Interviewer: What is the target, what is the binder, and how does the starting design sit?

Designer: The target is a DUF5615 domain-containing protein from the Asgard group, and the binder is a nanobody, a single antibody domain. Every structure and every verdict on binding here is inferred from computed models; nothing has been measured. Residues are numbered sequentially along each chain.

Target sequence: MALKKAKFLLDENIPLSLKKVFEDQDLFCSTVQAEGWAGIKNGELTEKVKNNNFVLVTRDKDFTFLWQKHKIKVIYIAIEPAIADFIKPRLVDLLTEWTYDLSKHFLLILQKDTIRFWR

Starting nanobody: QVKLEESGGGLVQAGRSLRLSCAASEHLDSEFTMGWFRQAPGKERESVAVISGSGIGTSYADSVKGRFTISRDNAKKTLYLQMNSLKPEDTAVYYCAARRFGRSKWDSWGQGTQVTVSS

The two are predicted to dock like this:
């Protein structure tokens, strides 16, 4: 599946300004707020992510355990401090360098100096 | 580290085009993200364009989007920057750079090539 056809979803704990990073690359990006899913429990969010074929972008560590069992696609933001100015450059790097198979579930961990990938 | 050498800089009239090249001394393969940076007098060095190892993913500074095109030929170990519709504010020393996939640090740099755009 081509990156341009992927659907990204920003979890509530992701700065909303990061939506622009996806849009600048002509990528679809929604938010849990825009979908009406703000405040739902992680189990319910997992089901919605799976059923809608979203790639979840989150700072919630629970999803580093939930992704494999529930067969969802997760980008976990492991950058401190967790503010847009520090996350944005690395998110741009990830999307620019994207080589990951979007037809299968995965965990990507985005760090200040590296990107880690599990499938 | 990869040894990098820029060429193609010079003096050019505004509105005209220029093509920069960057030759690598070693095998340059899909493990390397490549980029063009520039530094105008009295200013900090800034990212101009970045291209993924495969050549598919690109990103551009807002100031050059639509005018500049980054490309690469891995067989020739060469990175290119096509600069169209040049403006006096594009005047700078242009640098070729490389980093390994997934890393944030640009650790291979060329010597730079001067581009001067006259009005």
């Amino acid at each position: 599946m081509a990156l341009k056809k992927a659907k990204f979803l920003l979890d509530e704990n992701i700065p909303l300004s990061l939506k622009k990073v996806f849009e600048d690359q002509d990528l679809f990006c929604s938010t849990v707020q825009a979908e009406g899913w703000a405040g739902i429990k992680n189990g319910e969010l997992t089901e919605k992510v799976k059923n809608n074929n979203f790639v979840l972008v989150t700072r919630d560590k629970d999803f580093t355990f939930l992704w494999q069992k529930h067969k969802i696609k997760v980008i976990y933001i492991a950058i401190e401090p967790a503010i847009a100015d520090f996350i944005k450059p690395r998110l741009v790097d990830l999307l620019t360098e994207w080589t990951y198979d979007l037809s299968k579930h995965f965990l990507l961990i985005l760090q200040k100096d590296t990107i880690r990938f599990w499938r | 580290q990869v040894k990098l050498e820029e060429s193609g800089g010079g003096l050019v009239q505004a509105g005209r085009s220029l093509r920069l090249s960057c030759a690598a001394s070693e095998h340059l393969d899909s493990e390397f993200t490549m980029g063009w940076f520039r530094q105008a007098p009295g200013k900090e060095r800034e990212s101009v364009a970045v291209i993924s190892g495969s050549g598919i993913g690109t990103s551009y500074a807002d100031s050059v989007k639509g005018r500049f095109t980054i490309s690469r030929d891995n067989a020739k170990k060469t990175l290119y920057l096509q600069m169209n519709s040049l403006k006096p504010e594009d005047t700078a020393v242009y640098y070729c750079a490389a980093r390994r996939f997934g890393r944030s640090k640009w650790d291979s740099w060329g010597q730079g090539t001067q581009v001067t755009v006259s009005s």

In the starting model, the binder's CDR3 loop does most of the work. Its Arg99 forms salt bridges with the target's Asp93 and Glu97, though it also sits near the target's like-charged Arg90. Binder Phe101 packs against the target's Glu97 and Tyr100, the backbone of Gly102 hydrogen-bonds to Arg90 and Glu97, and Ser104 reaches Arg90, Lys112 and Asp113. From CDR1, Thr33 hydrogen-bonds to Glu97, and framework Lys65 bonds to the backbone of Asp24.

Interviewer: Take the first candidate, in CDR3. Explain what p.Gly102Leu is predicted to do to the binding of the nanobody.

Designer: Gly102 has no side chain, and its backbone hydrogen-bonds to the target's Arg90 and Glu97. The substitution is predicted to impair binding severely. The model no longer gives a trustworthy placement, so there are no new contacts to read. Probably a bulky side chain doesn't fit where the backbone lies so close to the target.

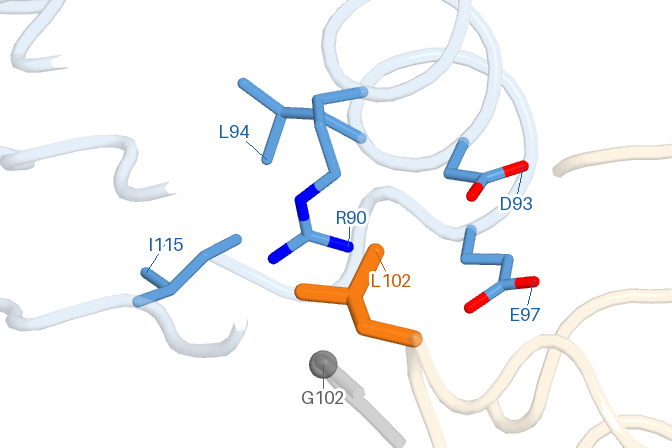
Close-up of p.Gly102Leu with the target's Arg90, Asp93, Leu94, Glu97 and Ile115; the old side chain is gray, the new one orange and the target's residues blue. Each close-up shows one of several predicted models, with close polar atoms joined by dashes; only those that persist from model to model count as bonds in the text.

Interviewer: Now CDR1. Does p.Thr33Arg strengthen or weaken the predicted complex with the target?

Designer: Thr33 hydrogen-bonds to the target's Glu97 and packs against it. The prediction is that arginine weakens the complex greatly, with no reliable pose left. Opposite charges might have suggested a good match with Glu97, so size is the likelier problem: arginine is much larger than threonine.

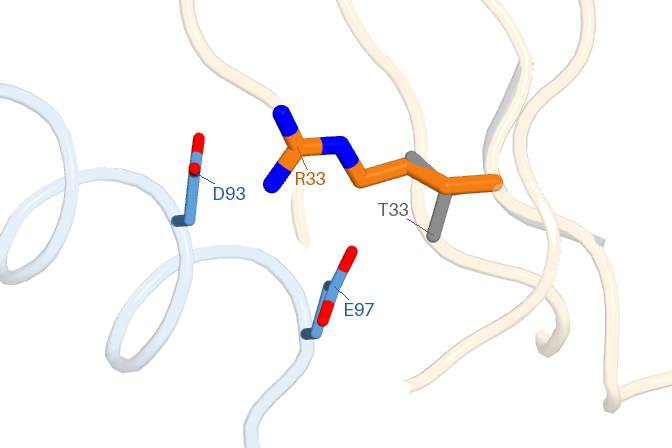
Close-up of p.Thr33Arg, laid onto the earlier design's pose, with the target's Asp93 and Glu97.

Interviewer: Would the p.Arg103Asn variant be preferred over the best design so far for engaging the target?

Designer: Arg103, in CDR3, only grazes the target's Arg90, Asp113 and Thr114. Even so, the answer is no: the best design so far is predicted to bind far better. The variant's placement can't be trusted. Asparagine is shorter and uncharged, which may matter beside Asp113, but such light contacts don't really explain so large a loss.

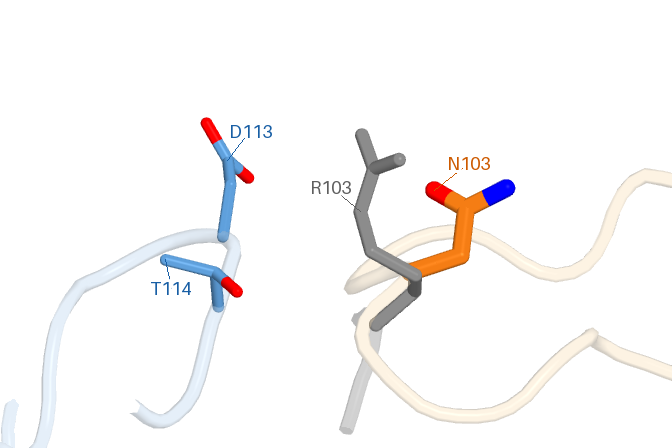
Close-up of p.Arg103Asn, laid onto the earlier design's pose, with the target's Asp113 and Thr114.

Interviewer: Moving to CDR2, explain what p.Gly57Asp is predicted to do to binding.

Designer: Gly57 lightly touches the target's Thr96. Aspartate is predicted to impair binding by a wide margin, and the model finds no dependable arrangement. My inference is that this spot has little room for a side chain.

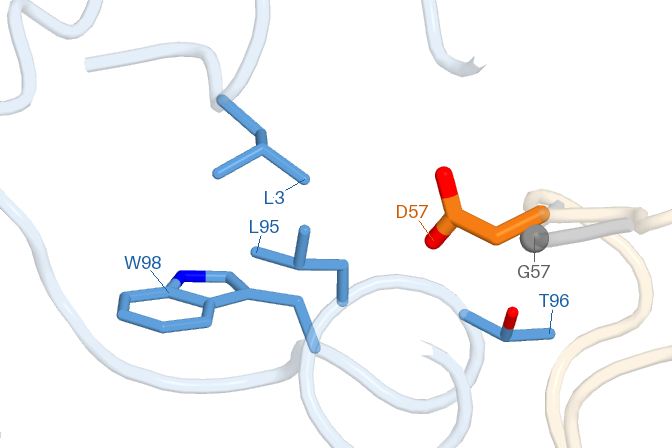
Close-up of p.Gly57Asp, laid onto the earlier design's pose, with the target's Leu3, Leu95, Thr96 and Trp98.

Interviewer: Same glycine, different chemistry. Does p.Gly57His strengthen or weaken the predicted complex?

Designer: The old contact is again that light touch on the target's Thr96. Histidine is predicted to weaken the complex greatly, again without a usable pose. It is a ring rather than an acid, so negative charge alone can't be the objection; added bulk remains the simpler inference.

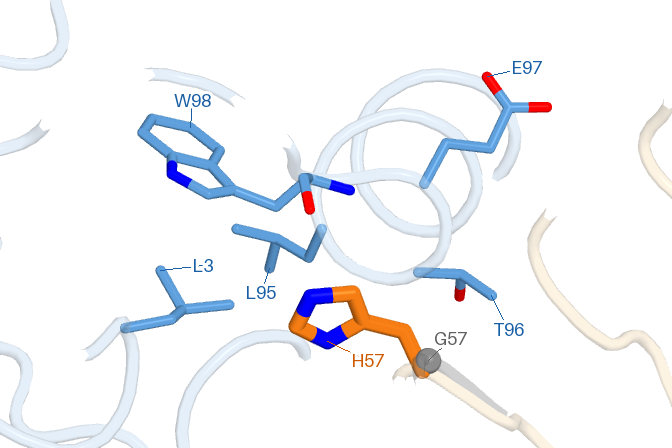
Close-up of p.Gly57His, laid onto the earlier design's pose, with the target's Leu3, Leu95, Thr96, Glu97 and Trp98.

Interviewer: Would the p.Gly57Asn variant, polar and neutral, be preferred over the best design so far?

Designer: Glycine's only neighbor here is still the target's Thr96, barely reached. No, the reference is predicted to bind far better, and the asparagine variant has no credible placement. It too adds a side chain where there was none, which fits the same inference about space.

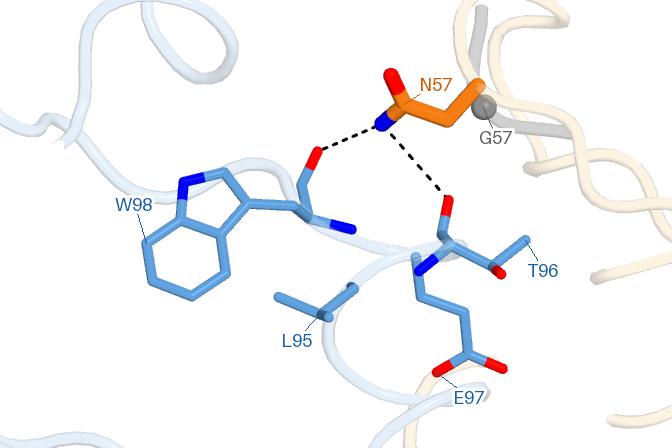
Close-up of p.Gly57Asn with the target's Leu95, Thr96, Glu97 and Trp98.

Interviewer: Back to CDR3. Explain what p.Phe101Met is predicted to do to the binding of the nanobody.

Designer: Phe101 packs against the target's Glu97 and Tyr100. Methionine is predicted to enhance binding, a plain gain, so it is carried forward. Met101 still packs on Glu97 but gives up Tyr100, and the neighboring binder Arg99 no longer packs on Asp93. On contacts alone that looks like a loss, so they don't explain the improvement.

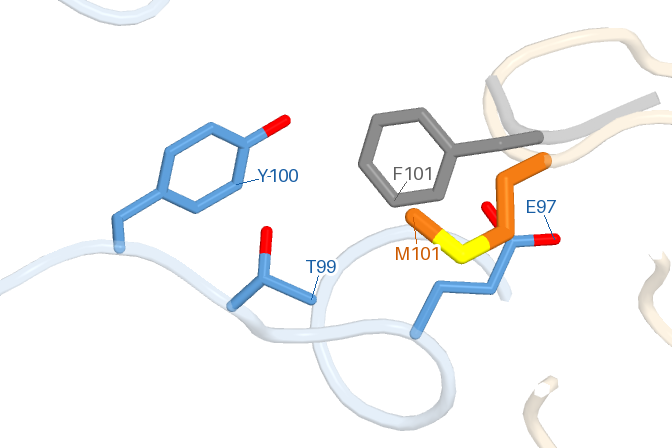
Close-up of p.Phe101Met with the target's Glu97, Thr99 and Tyr100.

Interviewer: With Met101 in place, does p.Gly57Asp strengthen or weaken the predicted complex?

Designer: Gly57 still just brushes the target's Thr96. The aspartate is predicted to weaken the complex greatly in this background as well, and the pose is again unreliable. Changing residue 101 hasn't made this position tolerant, consistent with a local shortage of space.

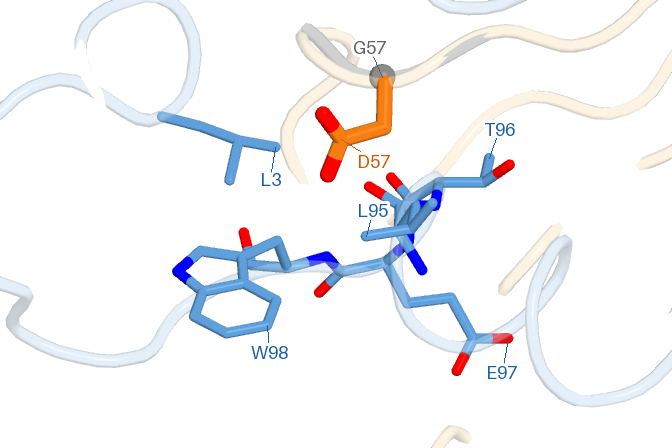
Close-up of p.Gly57Asp in the Met101 background, laid onto the earlier design's pose, with the target's Leu3, Leu95, Thr96, Glu97 and Trp98.

Interviewer: Would the p.Arg103Lys variant be preferred over the best design so far?

Designer: Arg103 makes slight contact with the target's Arg90, Asp113 and Thr114. No; neither is predicted to bind better, and the arginine stays. Lysine makes the same slight contacts. Nearby, binder Gly102 gains a backbone hydrogen bond with Ile115, and binder Ser104 gains one with Asp113 and packs on it, yet the prediction doesn't move. Keeping the positive charge likely keeps the position much as it was.

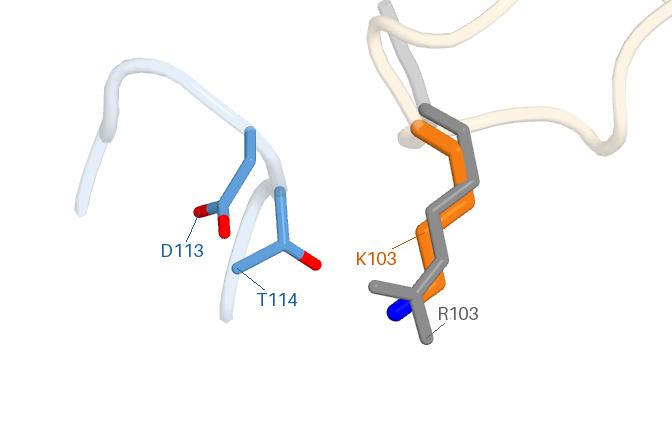
Close-up of p.Arg103Lys with the target's Asp113 and Thr114.

Interviewer: Explain what p.Thr33Val is predicted to do to binding.

Designer: In the current model Thr33 hydrogen-bonds to the target's Glu97. Valine is predicted to impair binding severely, and no convincing pose remains. It is close to threonine in size but has no hydroxyl, so losing that polar partner for Glu97 is the likely reason.

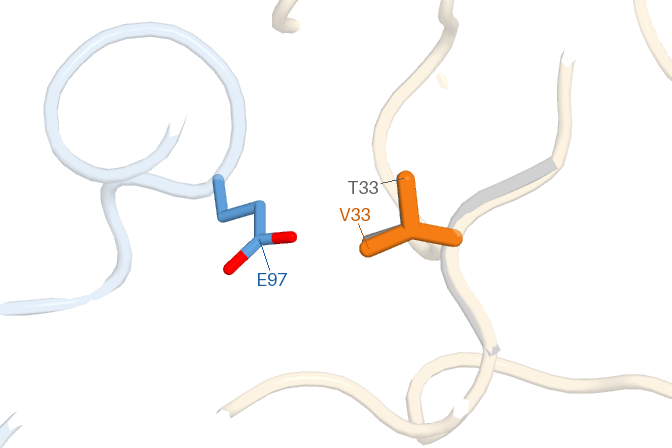
Close-up of p.Thr33Val, laid onto the earlier design's pose, with the target's Glu97.

Interviewer: Does p.Thr58Leu, in CDR2, strengthen or weaken the predicted complex?

Designer: Thr58 lies at the edge, lightly touching the target's Gln25 and Thr96. Leucine is predicted to weaken the complex, plainly though not drastically. It touches the same two residues just as lightly. A greasy side chain beside two polar ones is a plausible reason, but the contacts themselves show no difference.

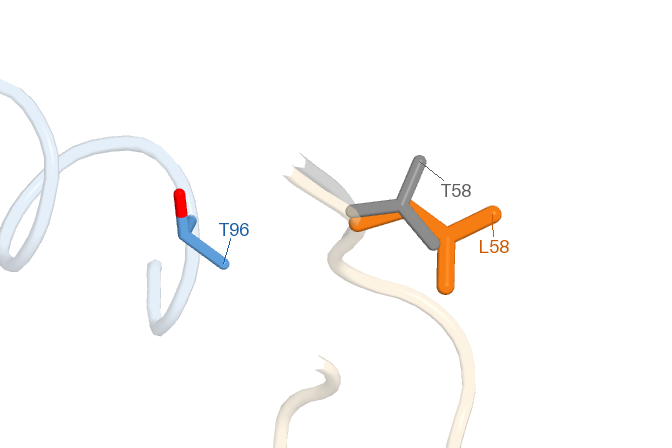
Close-up of p.Thr58Leu with the target's Thr96.

Interviewer: Next door, would the p.Ser59Leu variant be preferred over the best design so far?

Designer: Ser59 skims the target's Gln25, Val92 and Thr96. No, the best design so far is predicted to bind far better. Leucine does pack against Val92, a sensible greasy pairing, but it doesn't rescue the prediction. Perhaps the larger, nonpolar side chain suits the polar Gln25 and Thr96 poorly.

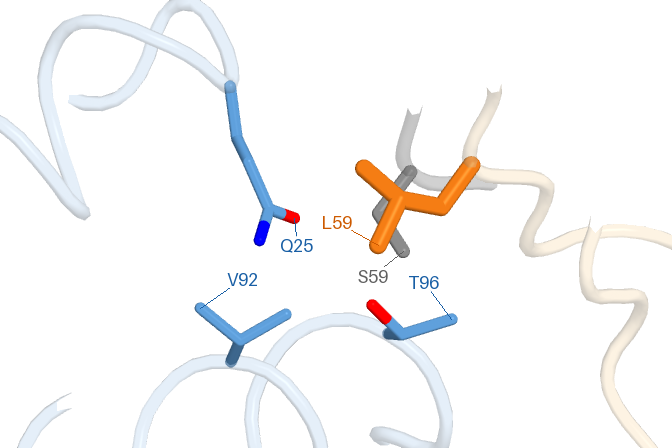
Close-up of p.Ser59Leu with the target's Gln25, Val92 and Thr96.

Interviewer: Explain what p.Ser104Trp, in CDR3, is predicted to do to the binding of the nanobody.

Designer: Ser104 packs on the target's Arg90 and hydrogen-bonds to Asp113. Tryptophan is predicted to impair binding severely, leaving no placement worth interpreting. It is far larger than serine and lacks the hydroxyl, so it probably can't occupy the same small polar site.

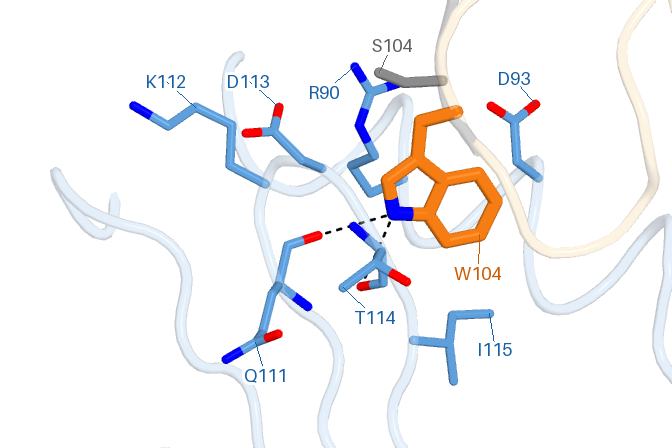
Close-up of p.Ser104Trp with the target's Arg90, Asp93, Gln111, Lys112, Asp113, Thr114 and Ile115.

Interviewer: Does p.Thr33Ser strengthen or weaken the predicted complex?

Designer: Thr33 hydrogen-bonds to the target's Glu97. Serine is predicted to strengthen the complex, a plain gain, and it joins Met101 in the best design so far. Ser33 keeps that hydrogen bond and packs on Glu97. Elsewhere, binder Ser59 now hydrogen-bonds to Thr96 and the backbone of binder Gly102 pairs with that of Ile115, although binder Arg99 again sits near the like-charged Arg90. A smaller side chain that keeps its hydroxyl may let the surroundings settle better.

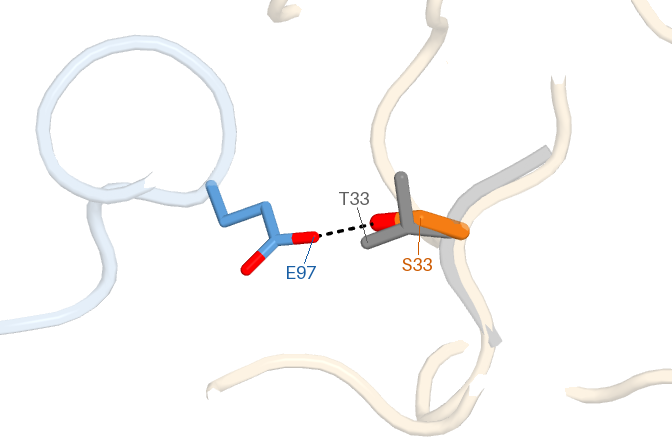
Close-up of p.Thr33Ser with the target's Glu97.

Interviewer: Would the p.Arg99Tyr variant be preferred over the best design so far?

Designer: Arg99 forms salt bridges with the target's Asp93 and Glu97, despite having Arg90 nearby. No, the reference is predicted to bind far better, and the tyrosine variant has no dependable pose. Tyrosine carries no positive charge to answer the two acids, which is the likely reason.

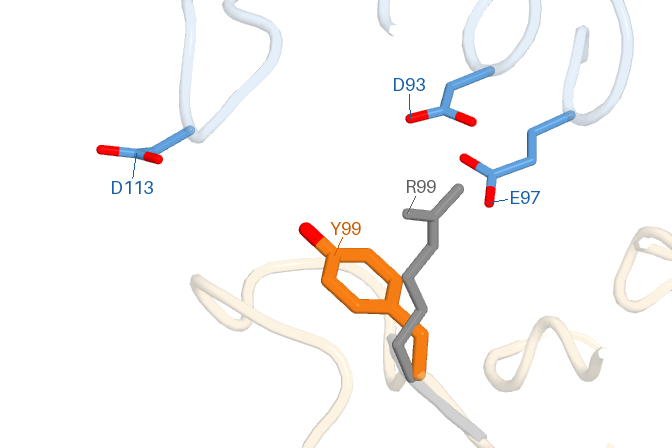
Close-up of p.Arg99Tyr, laid onto the earlier design's pose, with the target's Asp93, Glu97 and Asp113.

Interviewer: Explain what p.Arg103Glu is predicted to do to binding.

Designer: Arg103 still only grazes the target's Arg90, Asp113 and Thr114. Glutamate is predicted to impair binding, a plain loss. It gains a hydrogen bond to Thr114, so the likely cost is its negative charge close to Asp113.

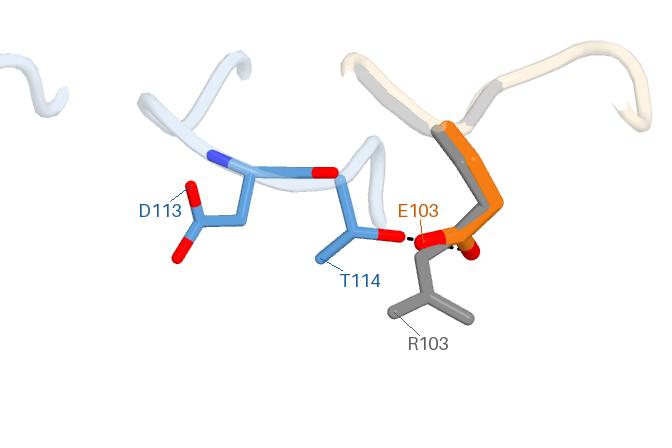
Close-up of p.Arg103Glu with the target's Asp113 and Thr114.

Interviewer: Does p.Gly102Lys strengthen or weaken the predicted complex?

Designer: The backbone of Gly102 hydrogen-bonds to the target's Arg90 and Glu97 and to the backbone of Ile115. Lysine is predicted to weaken the complex greatly. Yet all those bonds survive, and the new side chain also packs on Tyr100 and Ile115. The contacts don't explain the loss; strain from fitting a long side chain here is only a possibility.

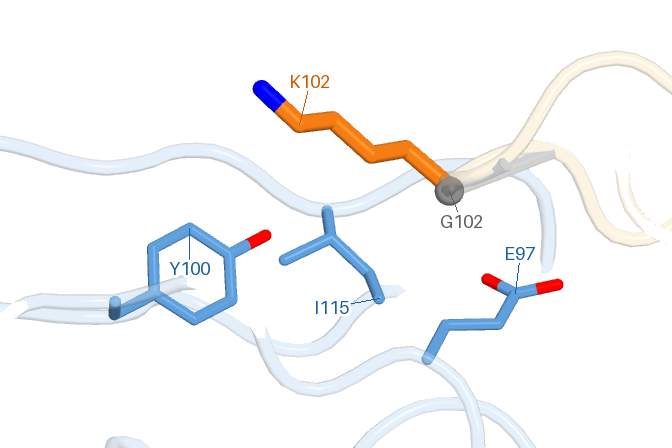
Close-up of p.Gly102Lys with the target's Glu97, Tyr100 and Ile115.

Interviewer: Would the p.Ser104Asp variant be preferred over the best design so far?

Designer: Ser104 is well occupied: it packs on the target's Arg90 and Asp113, and hydrogen-bonds to Asp113 and to the backbone of Lys112. No, the best design so far is predicted to bind far better, and the variant's pose is not credible. Aspartate is fairly small, but it brings a negative charge up to Asp113, a likely repulsion.

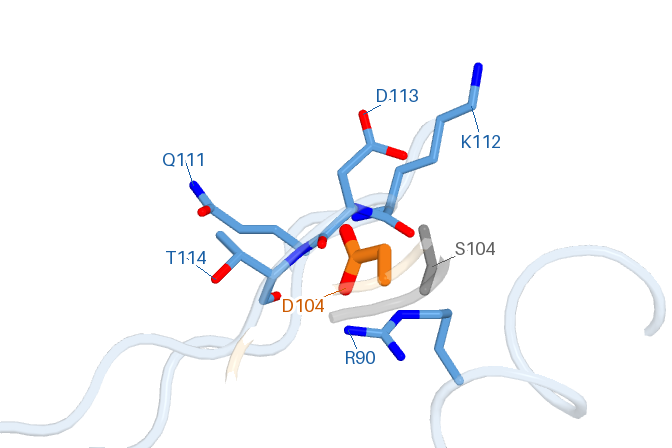
Close-up of p.Ser104Asp, laid onto the earlier design's pose, with the target's Arg90, Gln111, Lys112, Asp113 and Thr114.

Interviewer: Explain what p.Arg103Tyr is predicted to do to the binding of the nanobody.

Designer: Arg103 has the same faint contacts with the target's Arg90, Asp113 and Thr114. Tyrosine is predicted to leave binding about unchanged, so arginine stays. Tyr103 packs on Thr114, which may make up for the lost positive charge.

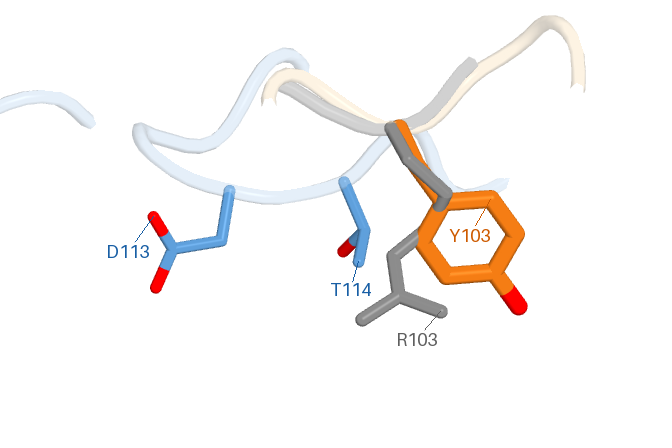
Close-up of p.Arg103Tyr with the target's Asp113 and Thr114.

Interviewer: Which design stands as the overall best?

Designer: The one carrying p.Thr33Ser + p.Phe101Met, predicted to bind far better than the starting design.

Best nanobody: QVKLEESGGGLVQAGRSLRLSCAASEHLDSEFSMGWFRQAPGKERESVAVISGSGIGTSYADSVKGRFTISRDNAKKTLYLQMNSLKPEDTAVYYCAARRMGRSKWDSWGQGTQVTVSS

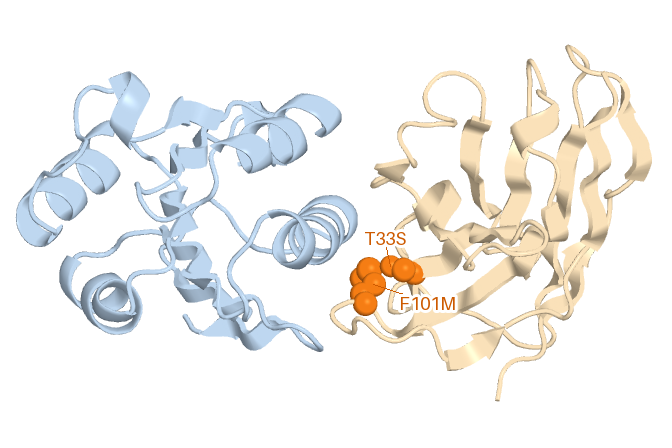
The whole final complex, with the target in pale blue, the binder in pale orange and the side chains that differ from the start as orange spheres.

Interviewer: So what does this target want from a binder?

Designer: The predictions favor a CDR3 that answers the target's acidic helix. At binder position 99, keep a positive side chain for Asp93 and Glu97; tyrosine, the one alternative tried, fares far worse. At 101, methionine is favored over phenylalanine, for reasons the contacts leave open. At 102, keep glycine: both leucine and lysine are heavily penalized, even when lysine preserves the backbone bonds. At 104, a small, neutral hydroxyl side chain suits Arg90, Lys112 and Asp113, while tryptophan's bulk and aspartate's charge are both disfavored.

In CDR1, position 33 needs a small side chain with a hydroxyl for Glu97. Serine is favored over threonine, and both over valine or arginine. In CDR2, leave Gly57 bare, since aspartate, histidine and asparagine all fail, and avoid leucine at 58 and 59, near Gln25 and Thr96. Position 103 is more forgiving: arginine, lysine and tyrosine come out about level, but glutamate is worse and asparagine much worse. In the framework, Lys65 is worth keeping, as it pairs with Asp24 in the final model, though no substitution tests it.

The broader lesson is that more contacts don't guarantee a better prediction. Here the models favor matched charge, small polar side chains and glycine where space seems tight.